# Antibody Fv mutations against a Parvarchaeum MIP18 family-like domain

The target was a MIP18 family-like domain-containing protein from Parvarchaeum.

Target sequence, possibly one domain of the protein: MEIKVKEEDVIKGLKQCYDPEIPANIYDLGLVYKIEINGTEVNIVMTLTSPFCPVTDYLVEDIRGKVMDFSGATKVNIDITFDPPWTKDNMTDEARAELGI

Starting Fv, with each chain numbered sequentially: VH: EVQLQESGPSLVKPSQTLSLTCSVTGDSVSNGLWSWIRKFPGNKLEYMGYISSQGNTQYHPSLKSRISITRDTSKNQHYLQLSSVTTEDTATYYCANIPQFYWGEGTLVTVSA VL: DIVLTQSPATLSVTPGDSVSLSCRASQSVYTDFHWYQQKSHESPRLLIKYASILQSGIPSRFSGSGSGTDFTLSINSVETEDFGMYFCQQFNFLPSTFGGGTKLEIK

All structures and effects on binding described here were predicted by computer, and none was measured.

## CDR-L3 and the heavy-chain loops

The light-chain mutant L:Ser96→Val was predicted to outperform the starting design, which served as the first baseline. (Binder residues carry L: or H:, and target residues have no prefix.) The serine in CDR-L3 had made no steady contact, whereas valine just reached the target's Tyr58. A small nonpolar group probably suited the space beside that ring better than a hydroxyl did. The mutation was carried forward.

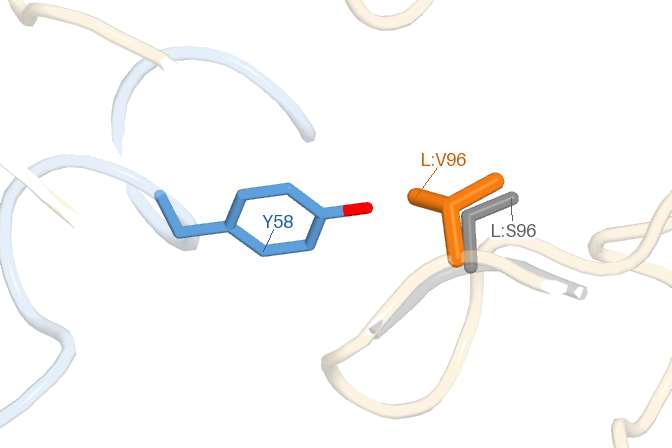
L:Ser96→Val beside Tyr58, with the old side chain in gray, the new one in orange and the target in blue. Only one of the repeated predictions is pictured each time, with dashes for its possible hydrogen bonds; some don't hold up in repeat predictions, and the text doesn't count them.

With H:Ser52→Asp and H:Asn56→Arg together, the modelled interaction was far weaker than the baseline's. Both original CDR-H2 residues had hydrogen-bonded to Asp57. H:Arg56 formed a salt bridge with it and H:Ser53 gained a hydrogen bond, but H:Asp52 put a second negative charge next to it and H:Gln54 lost its contact. Repulsion may have outweighed the gains, although the two mutations were not tested separately.

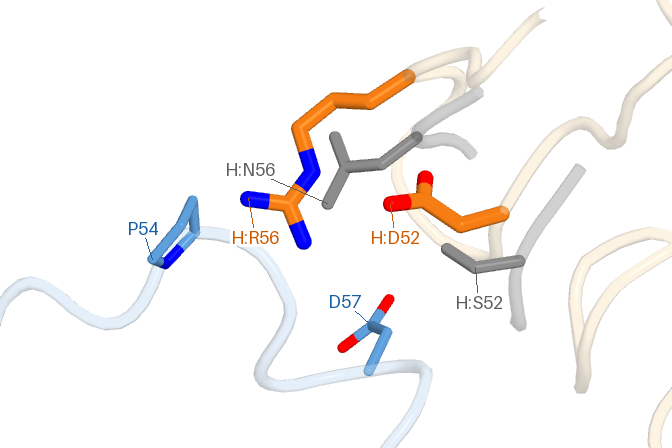
H:Ser52→Asp and H:Asn56→Arg, shown with Pro54 and Asp57.

The pair H:Leu33→Val and H:Ile98→Val was predicted to be highly detrimental to binding. The valines kept the same partners, Tyr58 and Glu61 for H:33 and Tyr58 for H:98, and L:Leu94 even gained contact with Val55. These contacts did not explain the drop. Each valine was one carbon smaller, so the fit around Tyr58 may have loosened.

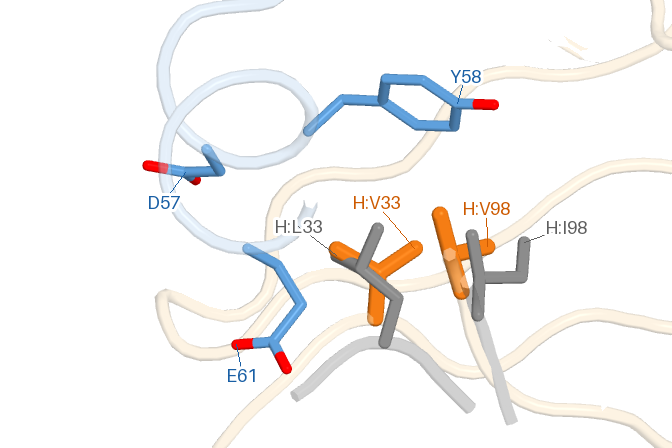
H:Leu33→Val and H:Ile98→Val, shown with Asp57, Tyr58 and Glu61.

## CDR-L1 and CDR-H2

After L:Tyr30→Lys, the binder was expected to bind more loosely. Both the old and the new side chain lay against Tyr18, on a target loop. A thin, flexible lysine presumably offered that ring a poorer surface than the flat face of tyrosine.

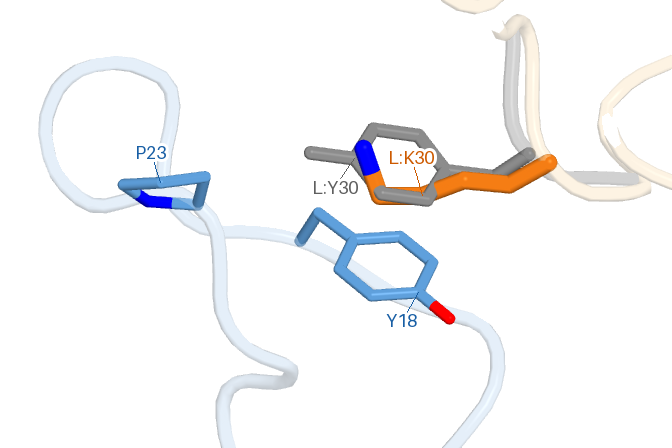
L:Tyr30→Lys, shown with Tyr18 and Pro23.

H:Gln54→Arg roughly matched the baseline in the predictions and was not adopted. Glutamine had rested against Asp57, and arginine formed a salt bridge with it. The lack of benefit could reflect the cost of stripping water from both charges and restraining a long side chain.

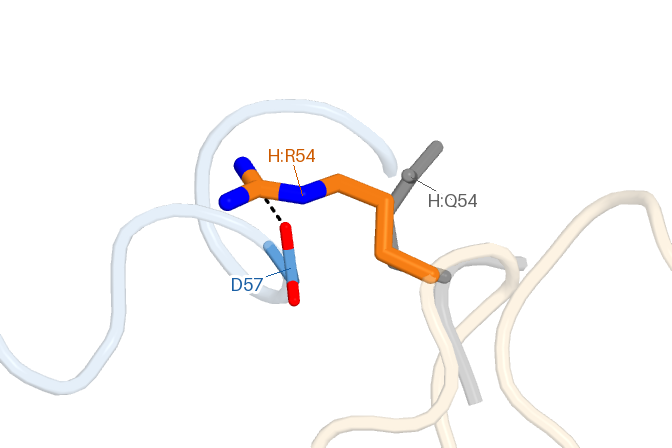
H:Gln54→Arg, shown with Asp57.

The H:Ser52→His mutant lost much of the baseline's computed binding strength. Serine had sat against Asp57 and hydrogen-bonded to it, while histidine held no steady contact with the target. The binder shifted its pose, and H:Gln54 also came away from Asp57. The ring was probably too large for the space that serine had occupied.

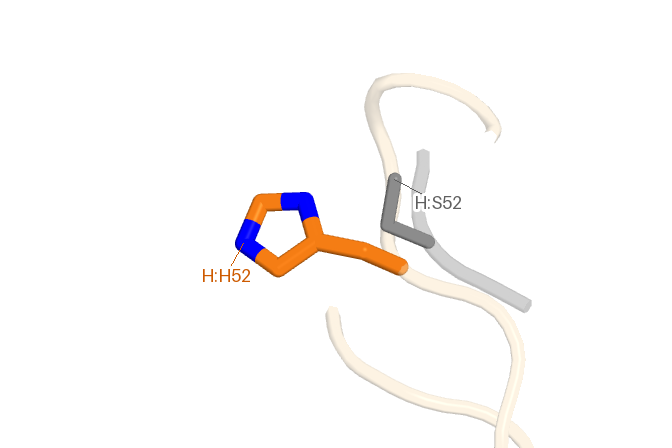
H:Ser52→His, with the old binder laid onto the new pose and no target residue close enough to be drawn.

## The faces toward Tyr58, Asp69 and Tyr18

Applied together, H:Leu33→Tyr and L:Tyr50→Gly were predicted to harm binding severely. The leucine had contacted Tyr58 and Glu61. The CDR-L2 tyrosine had covered Lys66, Asp69 and Phe70, with a hydrogen bond to Asp69. The mutant could not be placed on the target with confidence, so its contacts were unknown. Crowding at H:33, the missing ring at L:50, or both could have been responsible.

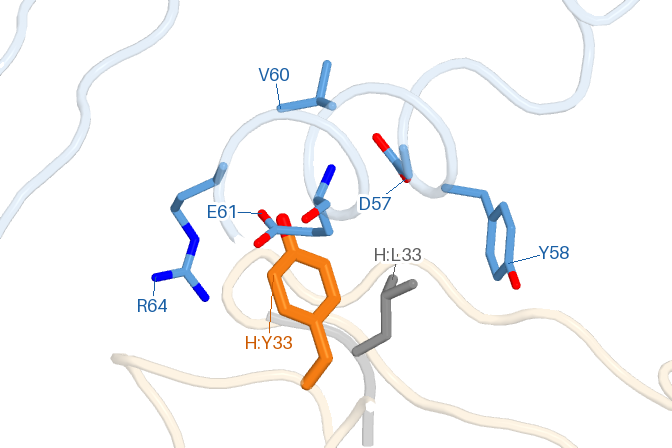
H:Leu33→Tyr laid onto the earlier design's pose, shown with Asp57, Tyr58, Val60, Glu61 and Arg64.

After H:Tyr50→Glu, the expected binding was much looser. This CDR-H2 tyrosine had packed against Tyr58, but glutamate found no lasting partner. The pose moved, and H:Gln54 lost touch with Asp57. The mutation removed an aromatic contact and brought negative charge toward an already acidic stretch of the target, and either could have contributed.

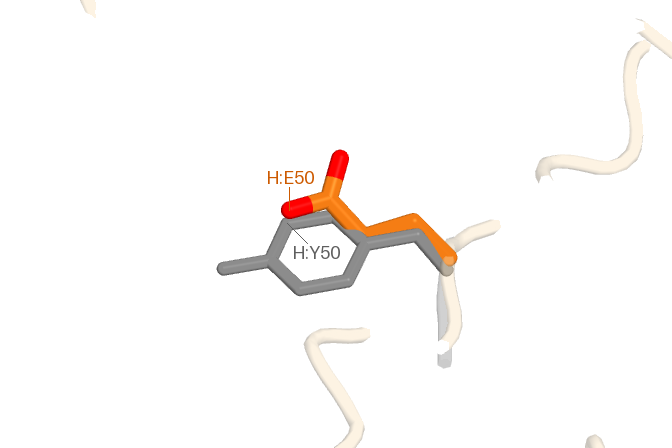
H:Tyr50→Glu, with the old binder laid onto the new pose and no target residue near enough to be drawn.

L:Tyr30→Trp fell far short of the baseline in the predictions. Tyrosine had lain against Tyr18, whereas the tryptophan mutant yielded no reliable model of the complex. Being aromatic was apparently not enough here. The wider double ring may not have fitted, though there were no trustworthy contacts to confirm that.

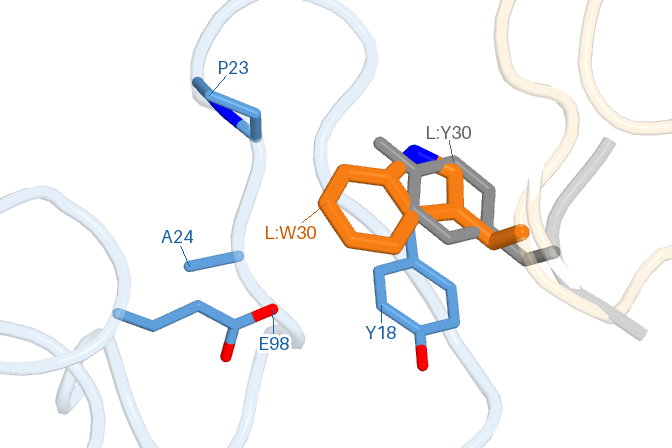
L:Tyr30→Trp, shown with Tyr18, Pro23, Ala24 and Glu98.

The modelled interaction of the L:Lys49→Leu mutant was far weaker than that of the baseline. This framework lysine had formed a salt bridge with Asp69, and the shorter, uncharged leucine made no steady contact. The result suggested that this charge pair was an important part of the interface, despite lying outside the CDRs.

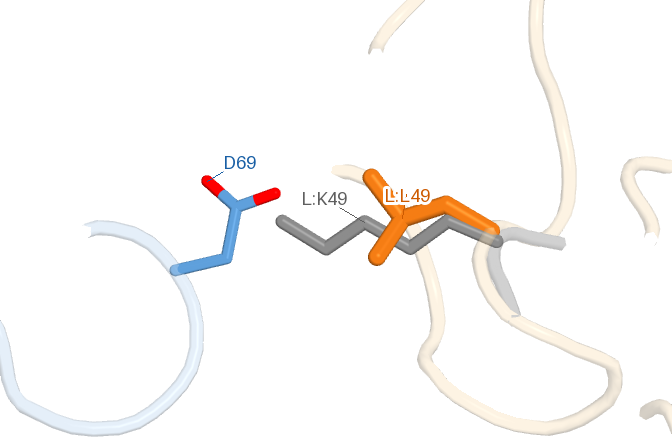
L:Lys49→Leu, shown with Asp69.

## CDR-H1, CDR-H3 and CDR-L1

In combination, H:Gly32→Arg and H:Pro99→Phe were predicted to benefit binding. Proline in CDR-H3 had only grazed Glu61, Asp62 and Gly65, whereas phenylalanine packed against Tyr58, Glu61 and Asp62. In CDR-H1, the backbone hydrogen bond from glycine to Glu61 disappeared, and the new arginine sat near the like-charged Arg64. Elsewhere, L:Phe91 gained contact with Lys66 and L:Leu94 with Val55, while H:Ile98 lost its packing on Tyr58.

Fuller coverage of the target helix was a plausible explanation, but neither mutation was tested alone, so the credit could not be divided. Both joined L:Val96 in the new baseline.

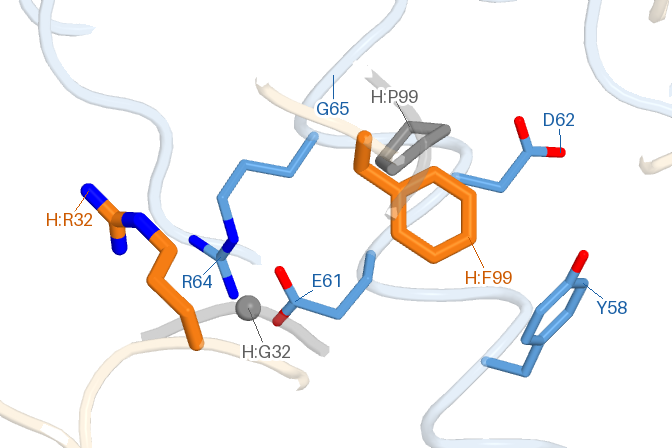
H:Pro99→Phe and H:Gly32→Arg, shown with Tyr58, Glu61, Asp62, Arg64 and Gly65.

After L:Tyr30→Arg, the binder was expected to bind about as before, and the tyrosine was retained. Arginine lay against Tyr18 just as tyrosine had. Its flat guanidinium group can stack on aromatic rings, which might explain why it was tolerated when lysine, tested on the earlier baseline, was not.

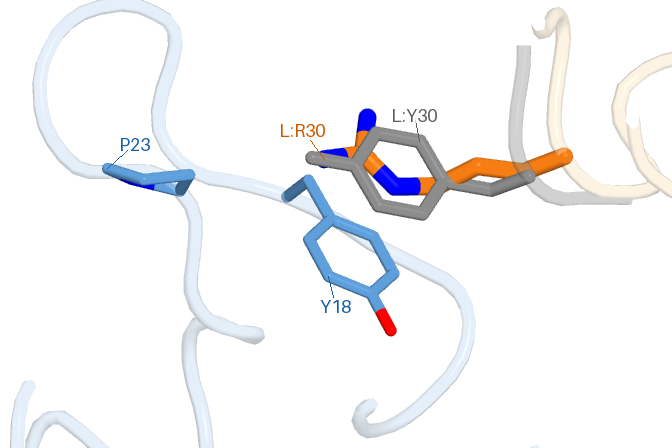
L:Tyr30→Arg, shown with Tyr18 and Pro23.

## CDR-H2 and CDR-L3

H:Ser52→Phe was predicted to underperform the baseline by a wide margin. It removed the hydroxyl that had hydrogen-bonded to Asp57, and no dependable binding pose emerged. As with histidine, the likeliest reading was that a ring could not fit so close to Asp57.

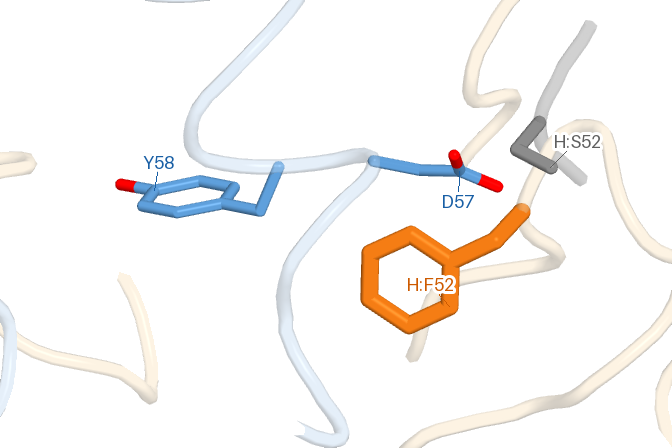
H:Ser52→Phe, shown with Asp57 and Tyr58.

The H:Ser53→Asn mutant kept about the same computed binding strength and was not carried forward. Serine had brushed Glu61, and asparagine also came within reach of Asp57 and Arg64. All of these contacts were marginal, which suggested that either small polar residue contributed little here.

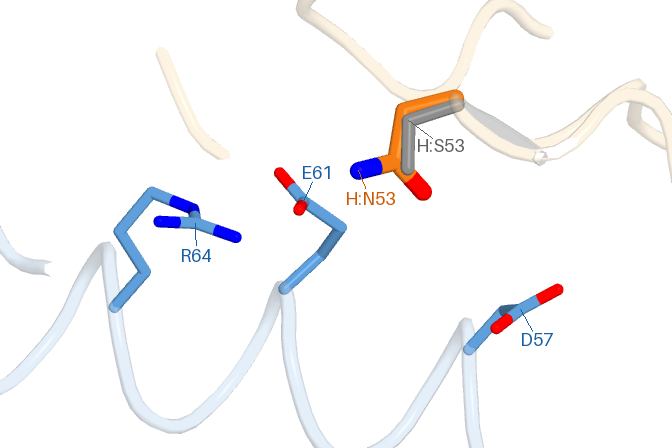
H:Ser53→Asn, shown with Asp57, Glu61 and Arg64.

Applied to the baseline together, H:Ser53→Asn and L:Val96→Ala were predicted to be detrimental. Asparagine made the same glancing contacts as before, and alanine, like valine, only just reached Tyr58. Because the asparagine alone had been neutral, the loss pointed to L:96. Valine probably filled the space near Tyr58 better than either alanine or serine, even though its direct contact was slight.

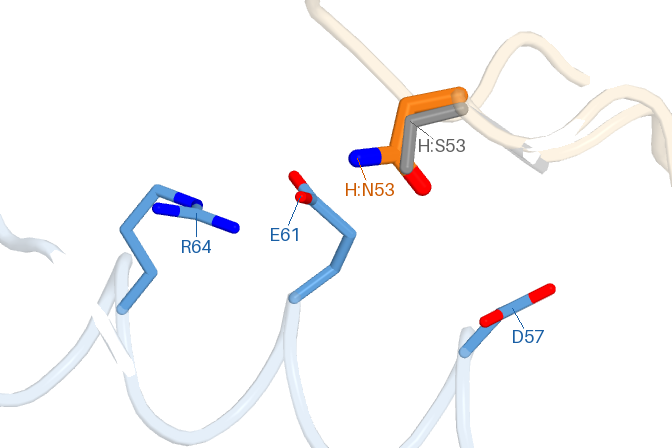
H:Ser53→Asn, shown with Asp57, Glu61 and Arg64.

After H:Ser52→Gly and H:Gln58→Leu, expected binding was about unchanged, and the baseline stayed in place. Glycine kept only a faint contact with Asp57, and the hydrogen bonds from both H:52 and H:Asn56 were lost. However, the H:Gln54 backbone gained a hydrogen bond to Asp57, and H:Leu33 now packed against that aspartate. H:58 exchanged a marginal contact with Pro54 for one with Val55. Glycine may have left room for its neighbours to compensate, although a contribution from the leucine could not be excluded.

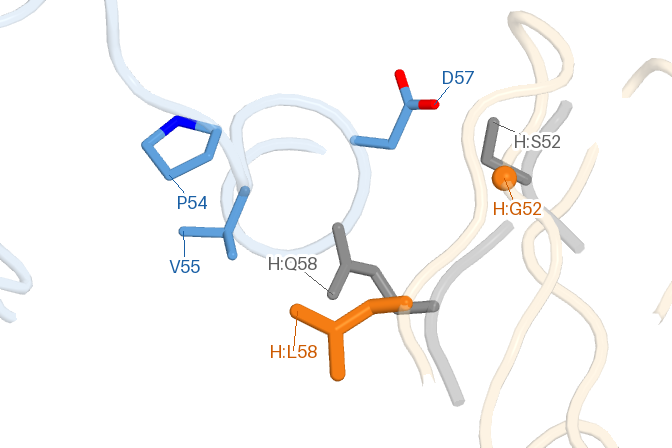
H:Ser52→Gly and H:Gln58→Leu, shown with Pro54, Val55 and Asp57.

H:Ser52→Pro was predicted to underperform the baseline. Proline still sat against Asp57 but could not donate the hydrogen bond that serine had, and no replacement appeared. Its compact size may explain why it did less harm than histidine or phenylalanine.

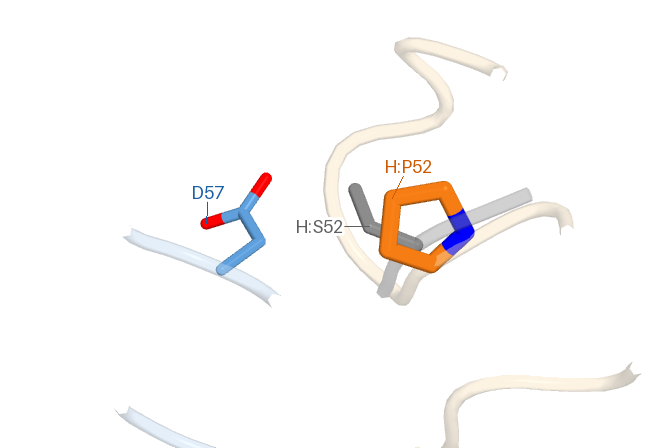
H:Ser52→Pro, shown with Asp57.

## The interface as a whole

The best design carried L:Ser96→Val, H:Gly32→Arg and H:Pro99→Phe. It was predicted to bind far better than the starting Fv, and its interface was modelled with confidence.

Final sequence: VH: EVQLQESGPSLVKPSQTLSLTCSVTGDSVSNRLWSWIRKFPGNKLEYMGYISSQGNTQYHPSLKSRISITRDTSKNQHYLQLSSVTTEDTATYYCANIFQFYWGEGTLVTVSA VL: DIVLTQSPATLSVTPGDSVSLSCRASQSVYTDFHWYQQKSHESPRLLIKYASILQSGIPSRFSGSGSGTDFTLSINSVETEDFGMYFCQQFNFLPVTFGGGTKLEIK

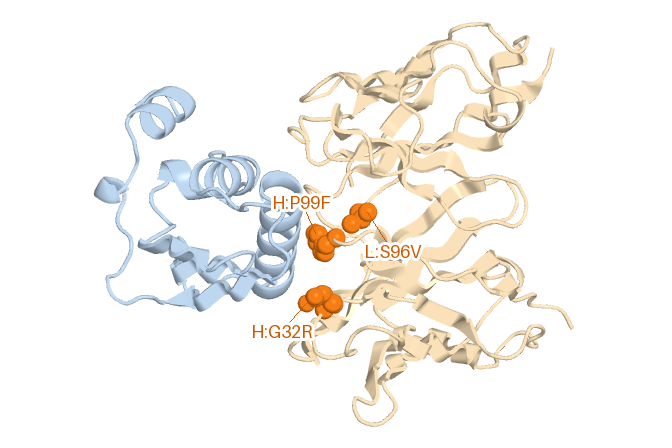
The final complex, with the target in pale blue, the binder in pale orange and the side chains that differ from the start as orange spheres.

The predictions favored close nonpolar and aromatic packing around the target's Tyr58. This came from H:Leu33, H:Tyr50, H:Phe99 and L:Leu94, with L:Val96 at the edge and a backbone hydrogen bond from L:Phe91. Beside Asp57 they favored a small residue at H:52, with neutral hydrogen-bond donors such as H:Ser52 and H:Asn56. Neither mutant that added a salt bridge to Asp57 improved predicted binding.

At Asp69 the models favored a positive partner, L:Lys49. Next to it, L:Tyr50 covered Lys66, Asp69 and Phe70, though its contribution was never isolated. Against Tyr18 they favored a flat group of moderate size at L:30, either tyrosine or arginine.

The predictions argued against bulky rings or proline at H:52, glutamate at H:50, lysine or tryptophan at L:30, and removing the charge at L:49. On the less direct evidence of paired mutations, they also disfavored an acidic residue beside Asp57 and trimming the hydrophobic side chains that surround Tyr58.